User: The target is a bacterial DUF1398 domain-containing protein.

Target sequence: MESKIVADAARATLDGSIPFSEVVRRLLETGVEYYHVDYVALQKTYYSASGEVIKTPIHYDDLPSVASEFNLEKLRAAIFDSQQNGQHYRDFTKRAMNAGVQGYIAFLRGKRVTYWGRGGDQHIEWFPGAKPQNA

Starting binder: SNEKTLRNIIDLIEALVLSLIERHGGKVDLSIEGNIITIKGKVFYVDDLSNLDNLEDALDTLAEIIDVYGSPIEHDAIDFAKAQAEELRAQ

The predicted pose of the binder on its target:
């Protein structure tokens, strides 16, 4: 079992597959269907397809208040830096909150993360290769 | 079952390691070669991760890398894996 899994991962790397999609697939296999990160309640909530729920706290102190206005440019810059340039997740969290993000839901089967602001503004961040042409 | 949960966590660790290496290359202090995962200079054998002390140590050490280099979903995934490992220990 374990040698097959290691071989499959190595084969995916050699074929130039997308390791991000493998992370999502493995997370789905653990049972998580979607999860909510709530910056106001400082909590992450993971939901399984069977209705099980796991909650974990967000432990950062020194977090700012969530800004009243939603700033898409600031949010996209924070996401880009986390993906490309290395950024401590505490700093991502602060930048998202300063951009007006009150929370986000990652829809693993829906292959996207939806960020939303305090007034209902939202931004959909599609997983690599998942964005529909007109979405 | 506990055995399936444990295997799922180990698989997720391997996937996270590979994802970080692909996106960040030499910037991340990570390598995986056969049955060996090296995280920040600490050597973890995949076969030894069935031991909860080793598993939790690997998760904690990997989380340090992910805190700096991980995307939000990778950070959320490692947090979930750590919560799962705590559940296994509590049983």
């Amino acid at each position: 079992m374990e040698s097959k899994i290691v071989a499959d991962a190595a084969r995916a790397t050699l074929d130039g597959s997308i390791p991000f999609s493998e992370v999502v697939r493995r997370l789905l296999e653990t049972g998580v269907e979607y999860y909510h990160v709530d910056y106001v309640a400082l909590q992450k909530t993971y939901y399984s397809a069977s209705g099980e729920v796991i909650k974990t706290p967000i432990h950062y102190d020194d977090l700012p208040s969530v800004a009243s206005e939603f700033n898409l440019e600031k949010l996209r810059a924070a996401i880009f830096d986390s993906q490309q340039n290395g950024q401590h997740y505490r700093d991502f969290t602060k930048r998202a909150m300063n951009a007006g993000v009150q929370g986000y839901i990652a829809f693993l089967r829906g292959k996207r993360v939806t960020y939303w602001g305090r007034g209902g503004d939202q931004h959909i961040e599609w997983f690599p290769g998942a964005k529909p042409q007109n979405a | 079952s506990n055995e399936k949960t444990l295997r799922n966590i180990i698989d997720l660790i391997e996937a996270l390691v590979l994802s970080l290496i692909e996106r960040h290359g030499g910037k991340v202090d990570l390598s995986i070669e056969g049955n060996i995962i090296t995280i920040k200079g600490k050597v973890f054998y995949v076969d030894d991760l069935s031991n909860l002390d080793n598993l939790e140590d690997a998760l904690d050490t990997l989380a340090e890398i992910i805190d700096v280099y991980g995307s939000p979903i990778e950070h959320d995934a490692i947090d979930f894996a750590k919560a799962q490992a705590e559940e296994l220990r509590a049983q």

Expert: All structures and binding effects here are computed predictions, not measurements.

User: Does the binder's Ala58 to Val variant retain less affinity than the starting parent?

Expert: No, it is predicted to retain about the same. Neither side chain makes steady target contact from this spot on helix 3. The parent stays.

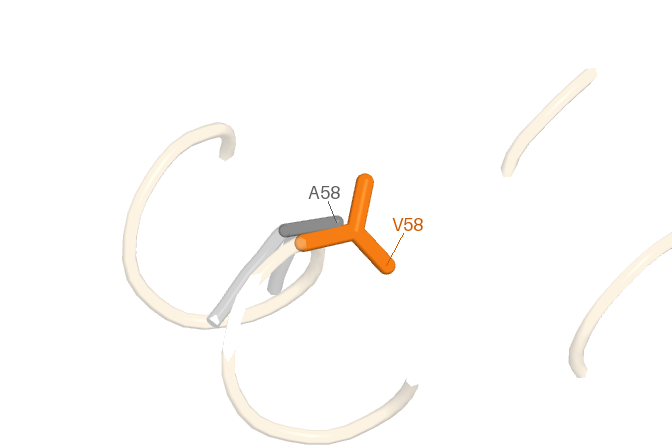
Ala58 to Val, with no target residue near enough to draw; close-ups show old side chains gray, new ones orange and target residues blue. Here and below, any dashes link polar atoms that lie close in one sampled model; only those that persist from model to model count as bonds in the text.

User: What do Asp11 to Glu, Leu12 to Ile and Ala77 to Ile do to affinity?

Expert: They leave predicted affinity about level and are dropped. On helix 1, Glu11 keeps the salt bridge to target Arg26 but nears the like-charged target Glu29, while Ile12 loses target Leu27 and Thr30. On helix 4, Ile77 adds target Val23, perhaps compensating.

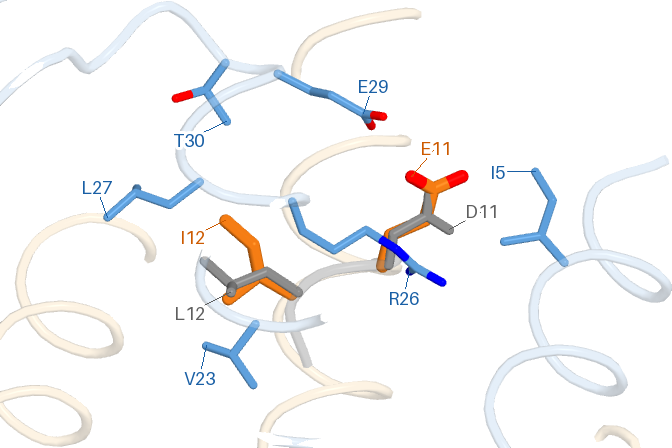
Asp11 to Glu and Leu12 to Ile, with target Arg26, Leu27, Glu29 and Thr30.

User: Tell me whether the Leu12 to Gly variant gains or loses affinity.

Expert: It loses predicted affinity. Leucine rests against target Arg26, Leu27 and Thr30, whereas glycine only grazes Arg26. Losing that nonpolar cover probably hurts, as may glycine's poor helix-forming tendency. Leu12 stays.

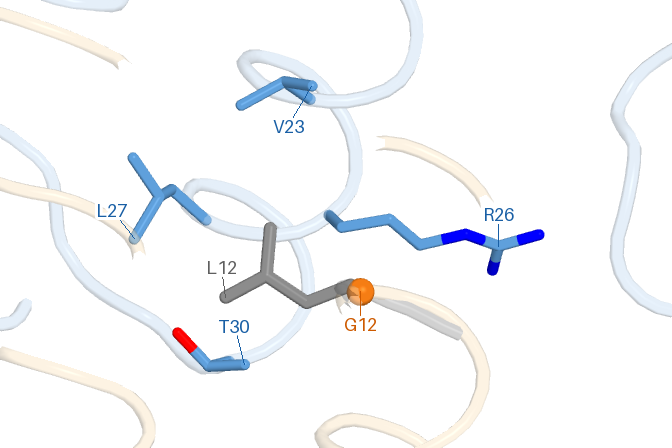
Leu12 to Gly, with target Arg26, Leu27 and Thr30.

User: Say what Arg23 to Gln and Tyr45 to Ser do to the interaction.

Expert: They tighten the modelled interaction, giving a new parent. Position 23 on helix 1 just brushes target Gln83 either way, and position 45 on strand 3 has no steady partner. Elsewhere, binder His75 gains a hydrogen bond to target Tyr60, and binder Asn8 loses one to target Glu29's backbone. These contacts don't clearly explain the gain.

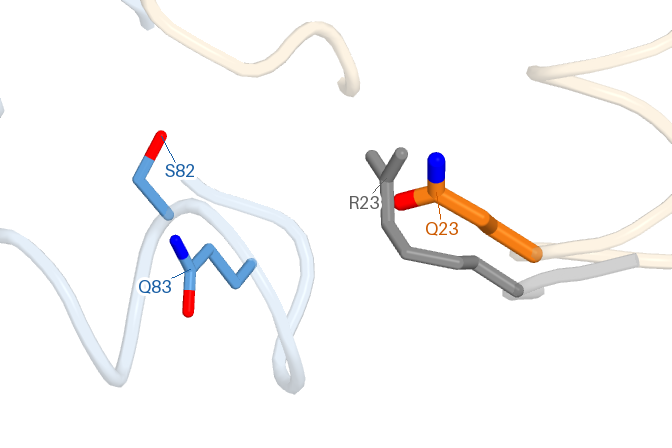
Arg23 to Gln, with target Ser82 and Gln83.

User: In which direction do Leu16 to Ala, Gln23 to Ser and Val68 to Tyr push binding?

Expert: Predicted binding stays put, as does the parent. On helix 3, Tyr68 keeps target His88 and adds target Gly86 and Gln87, with a backbone hydrogen bond to the latter. On helix 1, Ala16 nearly loses target Val23 and Ser23 has no steady contact. The effects may cancel.

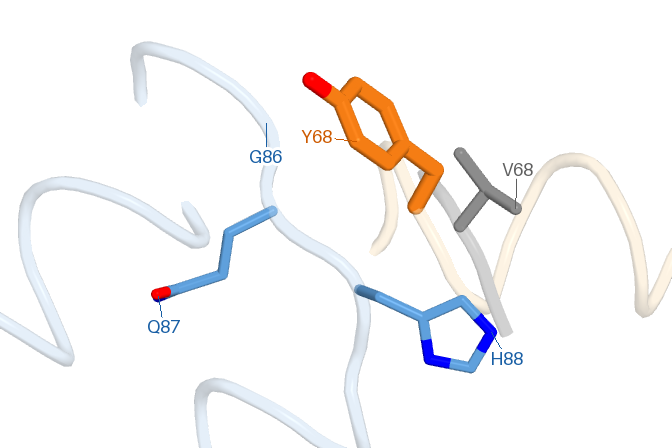
Val68 to Tyr, with target Gly86, Gln87 and His88.

User: Does the Leu12 to Phe variant retain less affinity than the parent?

Expert: Yes, it is predicted to retain less, so leucine stays. The ring keeps target Arg26 and Leu27 and reaches target Thr30, which binder Phe80 then loses. An aromatic here may crowd its neighbor.

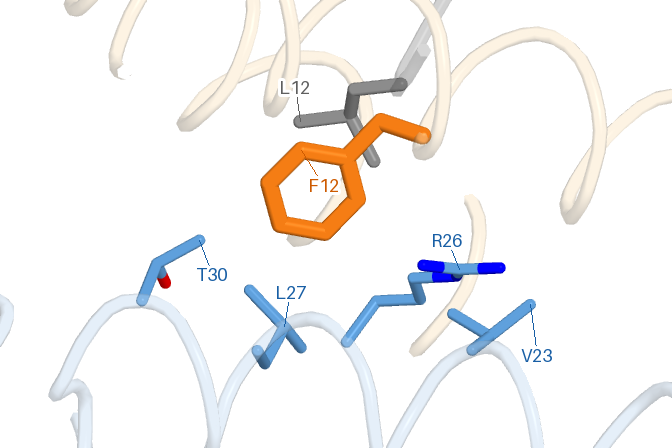
Leu12 to Phe, with target Arg26, Leu27 and Thr30.

User: What does Ile66 to Ala do to affinity?

Expert: It leaves computed affinity about the same and isn't kept. This helix 3 position has no steady target contact with either residue. Elsewhere, binder Asn8 regains its hydrogen bond and binder Asp11 loses its salt bridge.

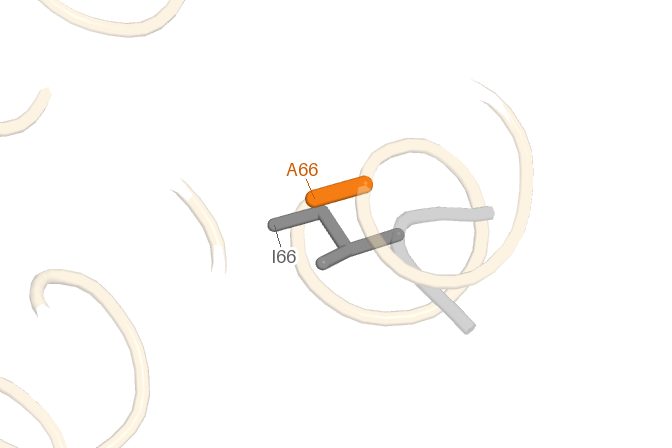
Ile66 to Ala, with no target residue near enough to draw.

User: Tell me whether Asp76 to Glu with Ala77 to Gly gains or loses affinity.

Expert: It loses a great deal of predicted affinity and is discarded. In the parent, Asp76 on helix 4 hydrogen-bonds to target Tyr35 and Tyr104 and forms a salt bridge with target Lys44, while Ala77 meets target Leu27. The variant cannot be placed reliably. The longer acid may fit badly, or glycine may weaken the helix; this round cannot separate them.

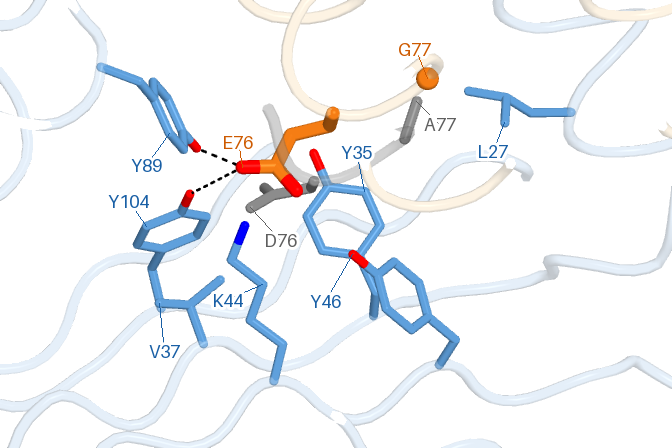
Asp76 to Glu and Ala77 to Gly, with target Leu27, Tyr35, Lys44 and Tyr104.

User: Say what Val68 to Tyr and Ala77 to Leu do to the interaction.

Expert: They loosen the predicted interaction, so the parent stands. Tyr68 again adds target Gly86 and Gln87, and Leu77 adds target Tyr35, but the binder shifts and its Asp11 leaves target Arg26. Since Tyr68 and Ile77 each appear in neutral combinations, leucine's shape is a possible cause.

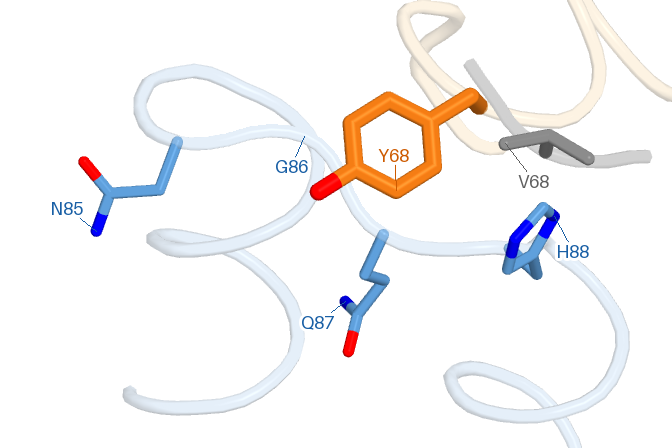
Val68 to Tyr, with target Asn85, Gly86, Gln87 and His88.

User: In which direction does His75 to Phe push binding?

Expert: Downward, in the prediction. On helix 4, histidine hydrogen-bonds to target Lys44 and Tyr60 and lies against target Tyr89. Phenylalanine touches both tyrosines but cannot make those bonds, which probably explains the loss. His75 stays.

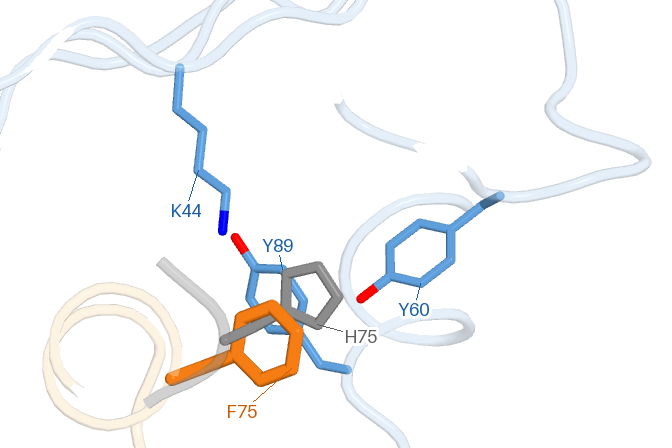
His75 to Phe, with target Lys44, Tyr60 and Tyr89.

User: Does the variant with Asp11 to Glu, Leu12 to Tyr and Tyr69 to Ser retain less affinity?

Expert: Yes, it retains less predicted affinity and is dropped. Glu11 still pairs with target Arg26, and Ser69 on helix 3 loses a faint contact with target Ser82. Tyr12 hydrogen-bonds to target Thr30, which binder Phe80 again loses. That echoes Phe12 and suggests crowding, though the other mutations may contribute.

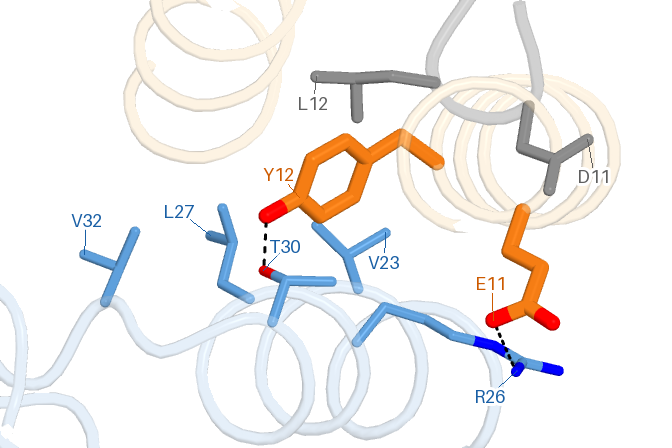
Leu12 to Tyr and Asp11 to Glu, with target Arg26, Leu27 and Thr30.

User: What does Asp76 to His do to affinity?

Expert: It sharply reduces predicted affinity. Histidine hydrogen-bonds to target Tyr46, Tyr89 and Tyr104, but forfeits the salt bridge to target Lys44 and the bond to target Tyr35. Binder His75 also loses its hydrogen bonds. The site seems to favor a compact acid, and Asp76 stays.

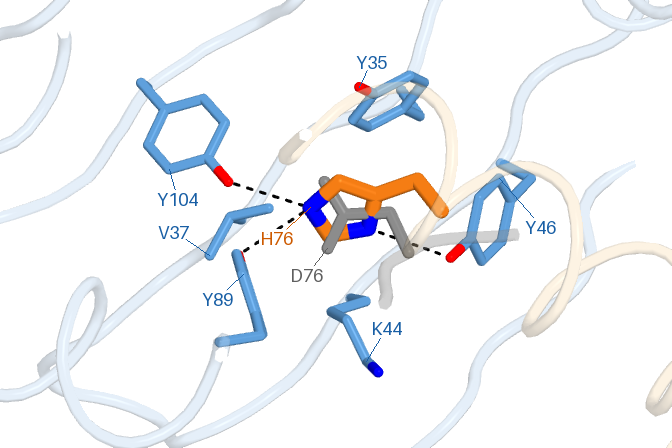
Asp76 to His, with target Tyr35, Lys44, Tyr46, Tyr89 and Tyr104.

User: Tell me whether combining Leu16 to Glu, Gln23 to Leu and Asp76 to Val gains or loses affinity.

Expert: It loses predicted affinity heavily and is discarded. No reliable placement emerges, so the new contacts are unknown. Valine cannot reproduce Asp76's polar bonds, and Glu16 puts charge where leucine meets nonpolar target Val23; either could hurt.

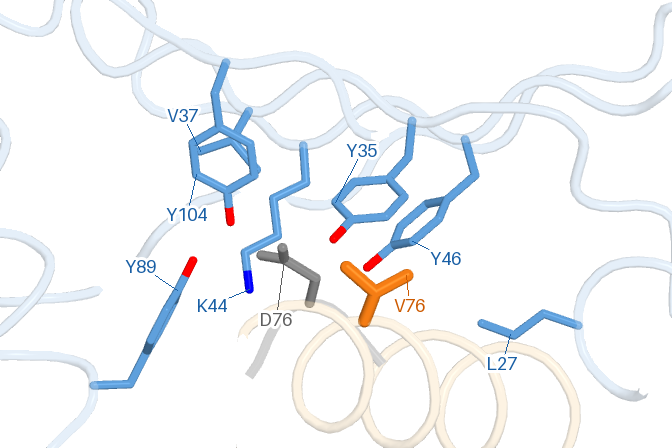
Asp76 to Val, with target Tyr35, Lys44 and Tyr104.

User: Say what Leu12 to Ile, Ala15 to Asn and Asp79 to Gly do to the interaction.

Expert: They loosen the modelled interaction and aren't kept. The binder sits differently: Ile12 has no steady partner, and position 15 on helix 1 trades target Glu22, Val23 and Arg26 for target Pro128 and Gly129. Gly79 on helix 4 lacks the salt bridge to target Lys44. No single mutation can be blamed.

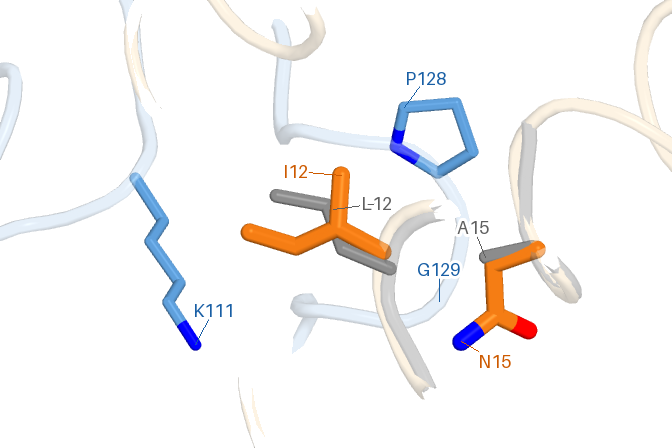
Ala15 to Asn and Leu12 to Ile, with the old binder overlaid on the new pose beside target Lys111, Pro128 and Gly129.

User: In which direction do Ala15 to Lys, Val68 to Leu and Ala83 to Ile push binding?

Expert: Nowhere notable in the prediction, so the parent stays. Leu68 adds target Gly86 and Gln87, and Ile83 on helix 4 settles against target Ile54 and Thr56. However, Lys15 loses target Arg26 and binder Phe80 loses target Leu27, possibly offsetting that.

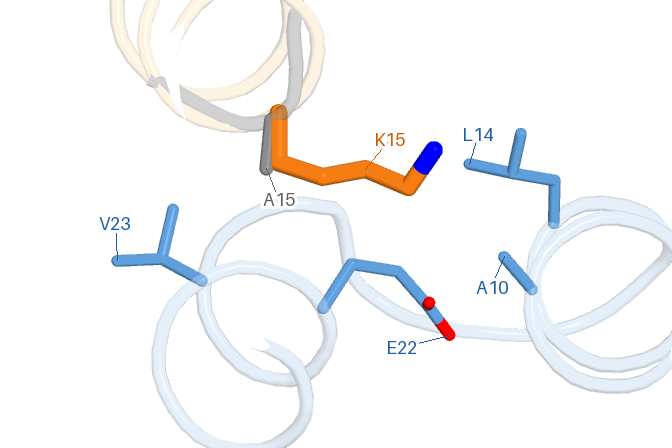
Ala15 to Lys, with the old binder overlaid on the new pose beside target Glu22 and Val23.

User: Does the variant with Leu16 to Thr and Asp76 to Asn retain less affinity?

Expert: Yes, it is expected to retain less and is dropped. Asn76 hydrogen-bonds to target Tyr35, Lys44 and Tyr104 but, being neutral, forms no salt bridge. Thr16 only skims target Val23. Lost charge, lost packing or both may be responsible.

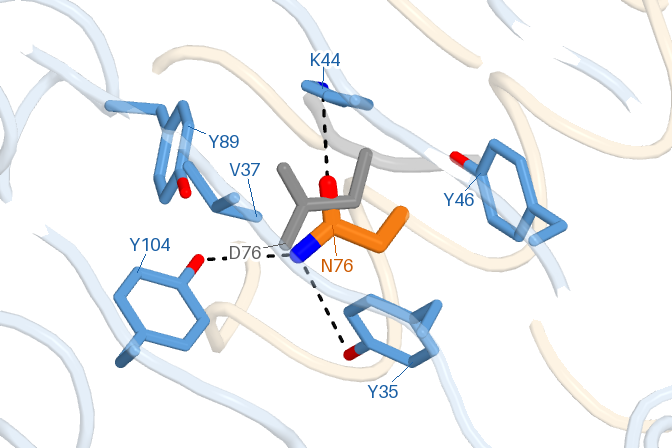
Asp76 to Asn, with target Tyr35, Lys44 and Tyr104.

User: What does Gln84 to Lys do to affinity?

Expert: It raises predicted affinity, making this the parent. On helix 4, glutamine grazes target Ile54, while lysine also comes just within reach of target Glu52. Opposite charges plausibly help despite the light contact. Binder Asn8 also regains its bond to target Glu29's backbone.

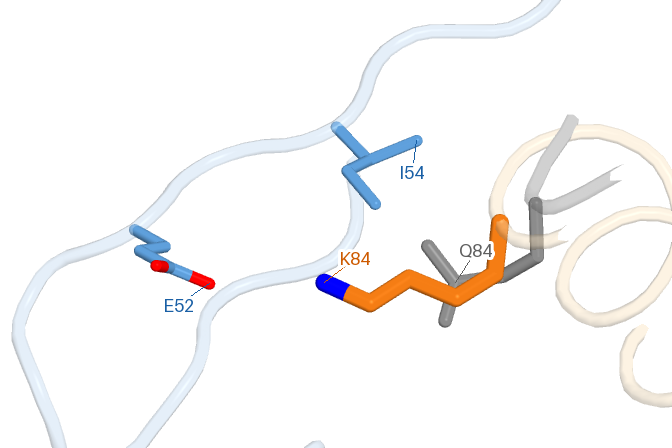
Gln84 to Lys, with target Glu52 and Ile54.

User: Tell me whether combining Leu59 to Ile, Ile73 to Tyr and Glu87 to Arg gains or loses affinity.

Expert: It gains predicted affinity and becomes the parent. On helix 4, Tyr73 keeps target Phe20, adds target Tyr104 and Val113, and hydrogen-bonds to target Tyr115. Arg87 keeps target Ile54, forms a salt bridge with target Glu52 and bonds to target Val53's backbone. Position 59 on helix 3 still has no steady contact. The larger ring and reversed charge could both help, but neither is isolated.

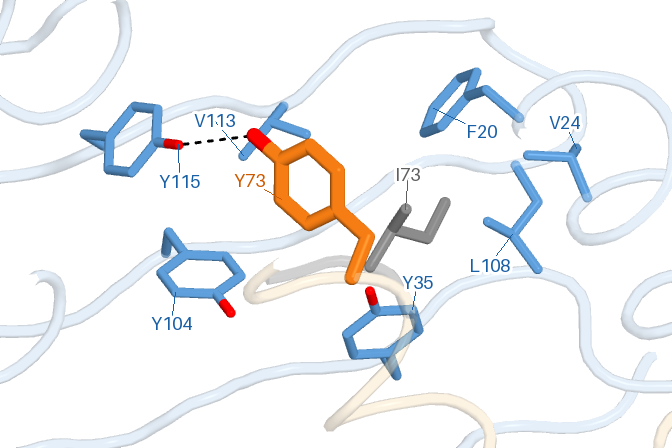
Ile73 to Tyr, with target Phe20, Tyr104, Val113 and Tyr115.

User: Which design is best overall?

Expert: This parent, predicted to bind far better than the start. It carries Arg23 to Gln, Tyr45 to Ser, Leu59 to Ile, Ile73 to Tyr, Gln84 to Lys and Glu87 to Arg.

Final binder: SNEKTLRNIIDLIEALVLSLIEQHGGKVDLSIEGNIITIKGKVFSVDDLSNLDNLEDAIDTLAEIIDVYGSPYEHDAIDFAKAKAERLRAQ

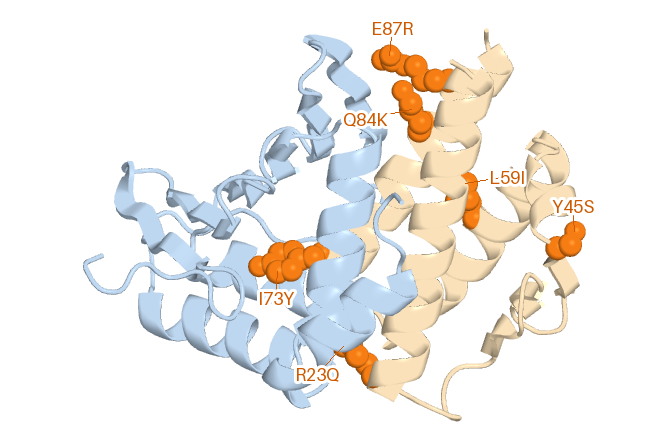
The final complex, with the target pale blue, the binder pale orange and side chains that differ from the start as orange spheres.

User: What does this target want from a binder?

Expert: The predictions favor a polar center on helix 4: Asp76 among target Tyr35, Lys44 and Tyr104, with binder His75 and Asp79 also engaging that lysine. Around it, they favor aromatic binder residues, Tyr73 by target Phe20 and Phe80 by target Leu27 and Tyr46. Positive side chains suit binder positions 84 and 87, which both form salt bridges with target Glu52 in the final model.

On helix 1, they favor aliphatic Leu12, Ala15 and Leu16 against target Val23, Arg26 and Leu27. They disfavor glycine or aromatics at binder position 12, phenylalanine at 75, and every tested variant that replaces Asp76.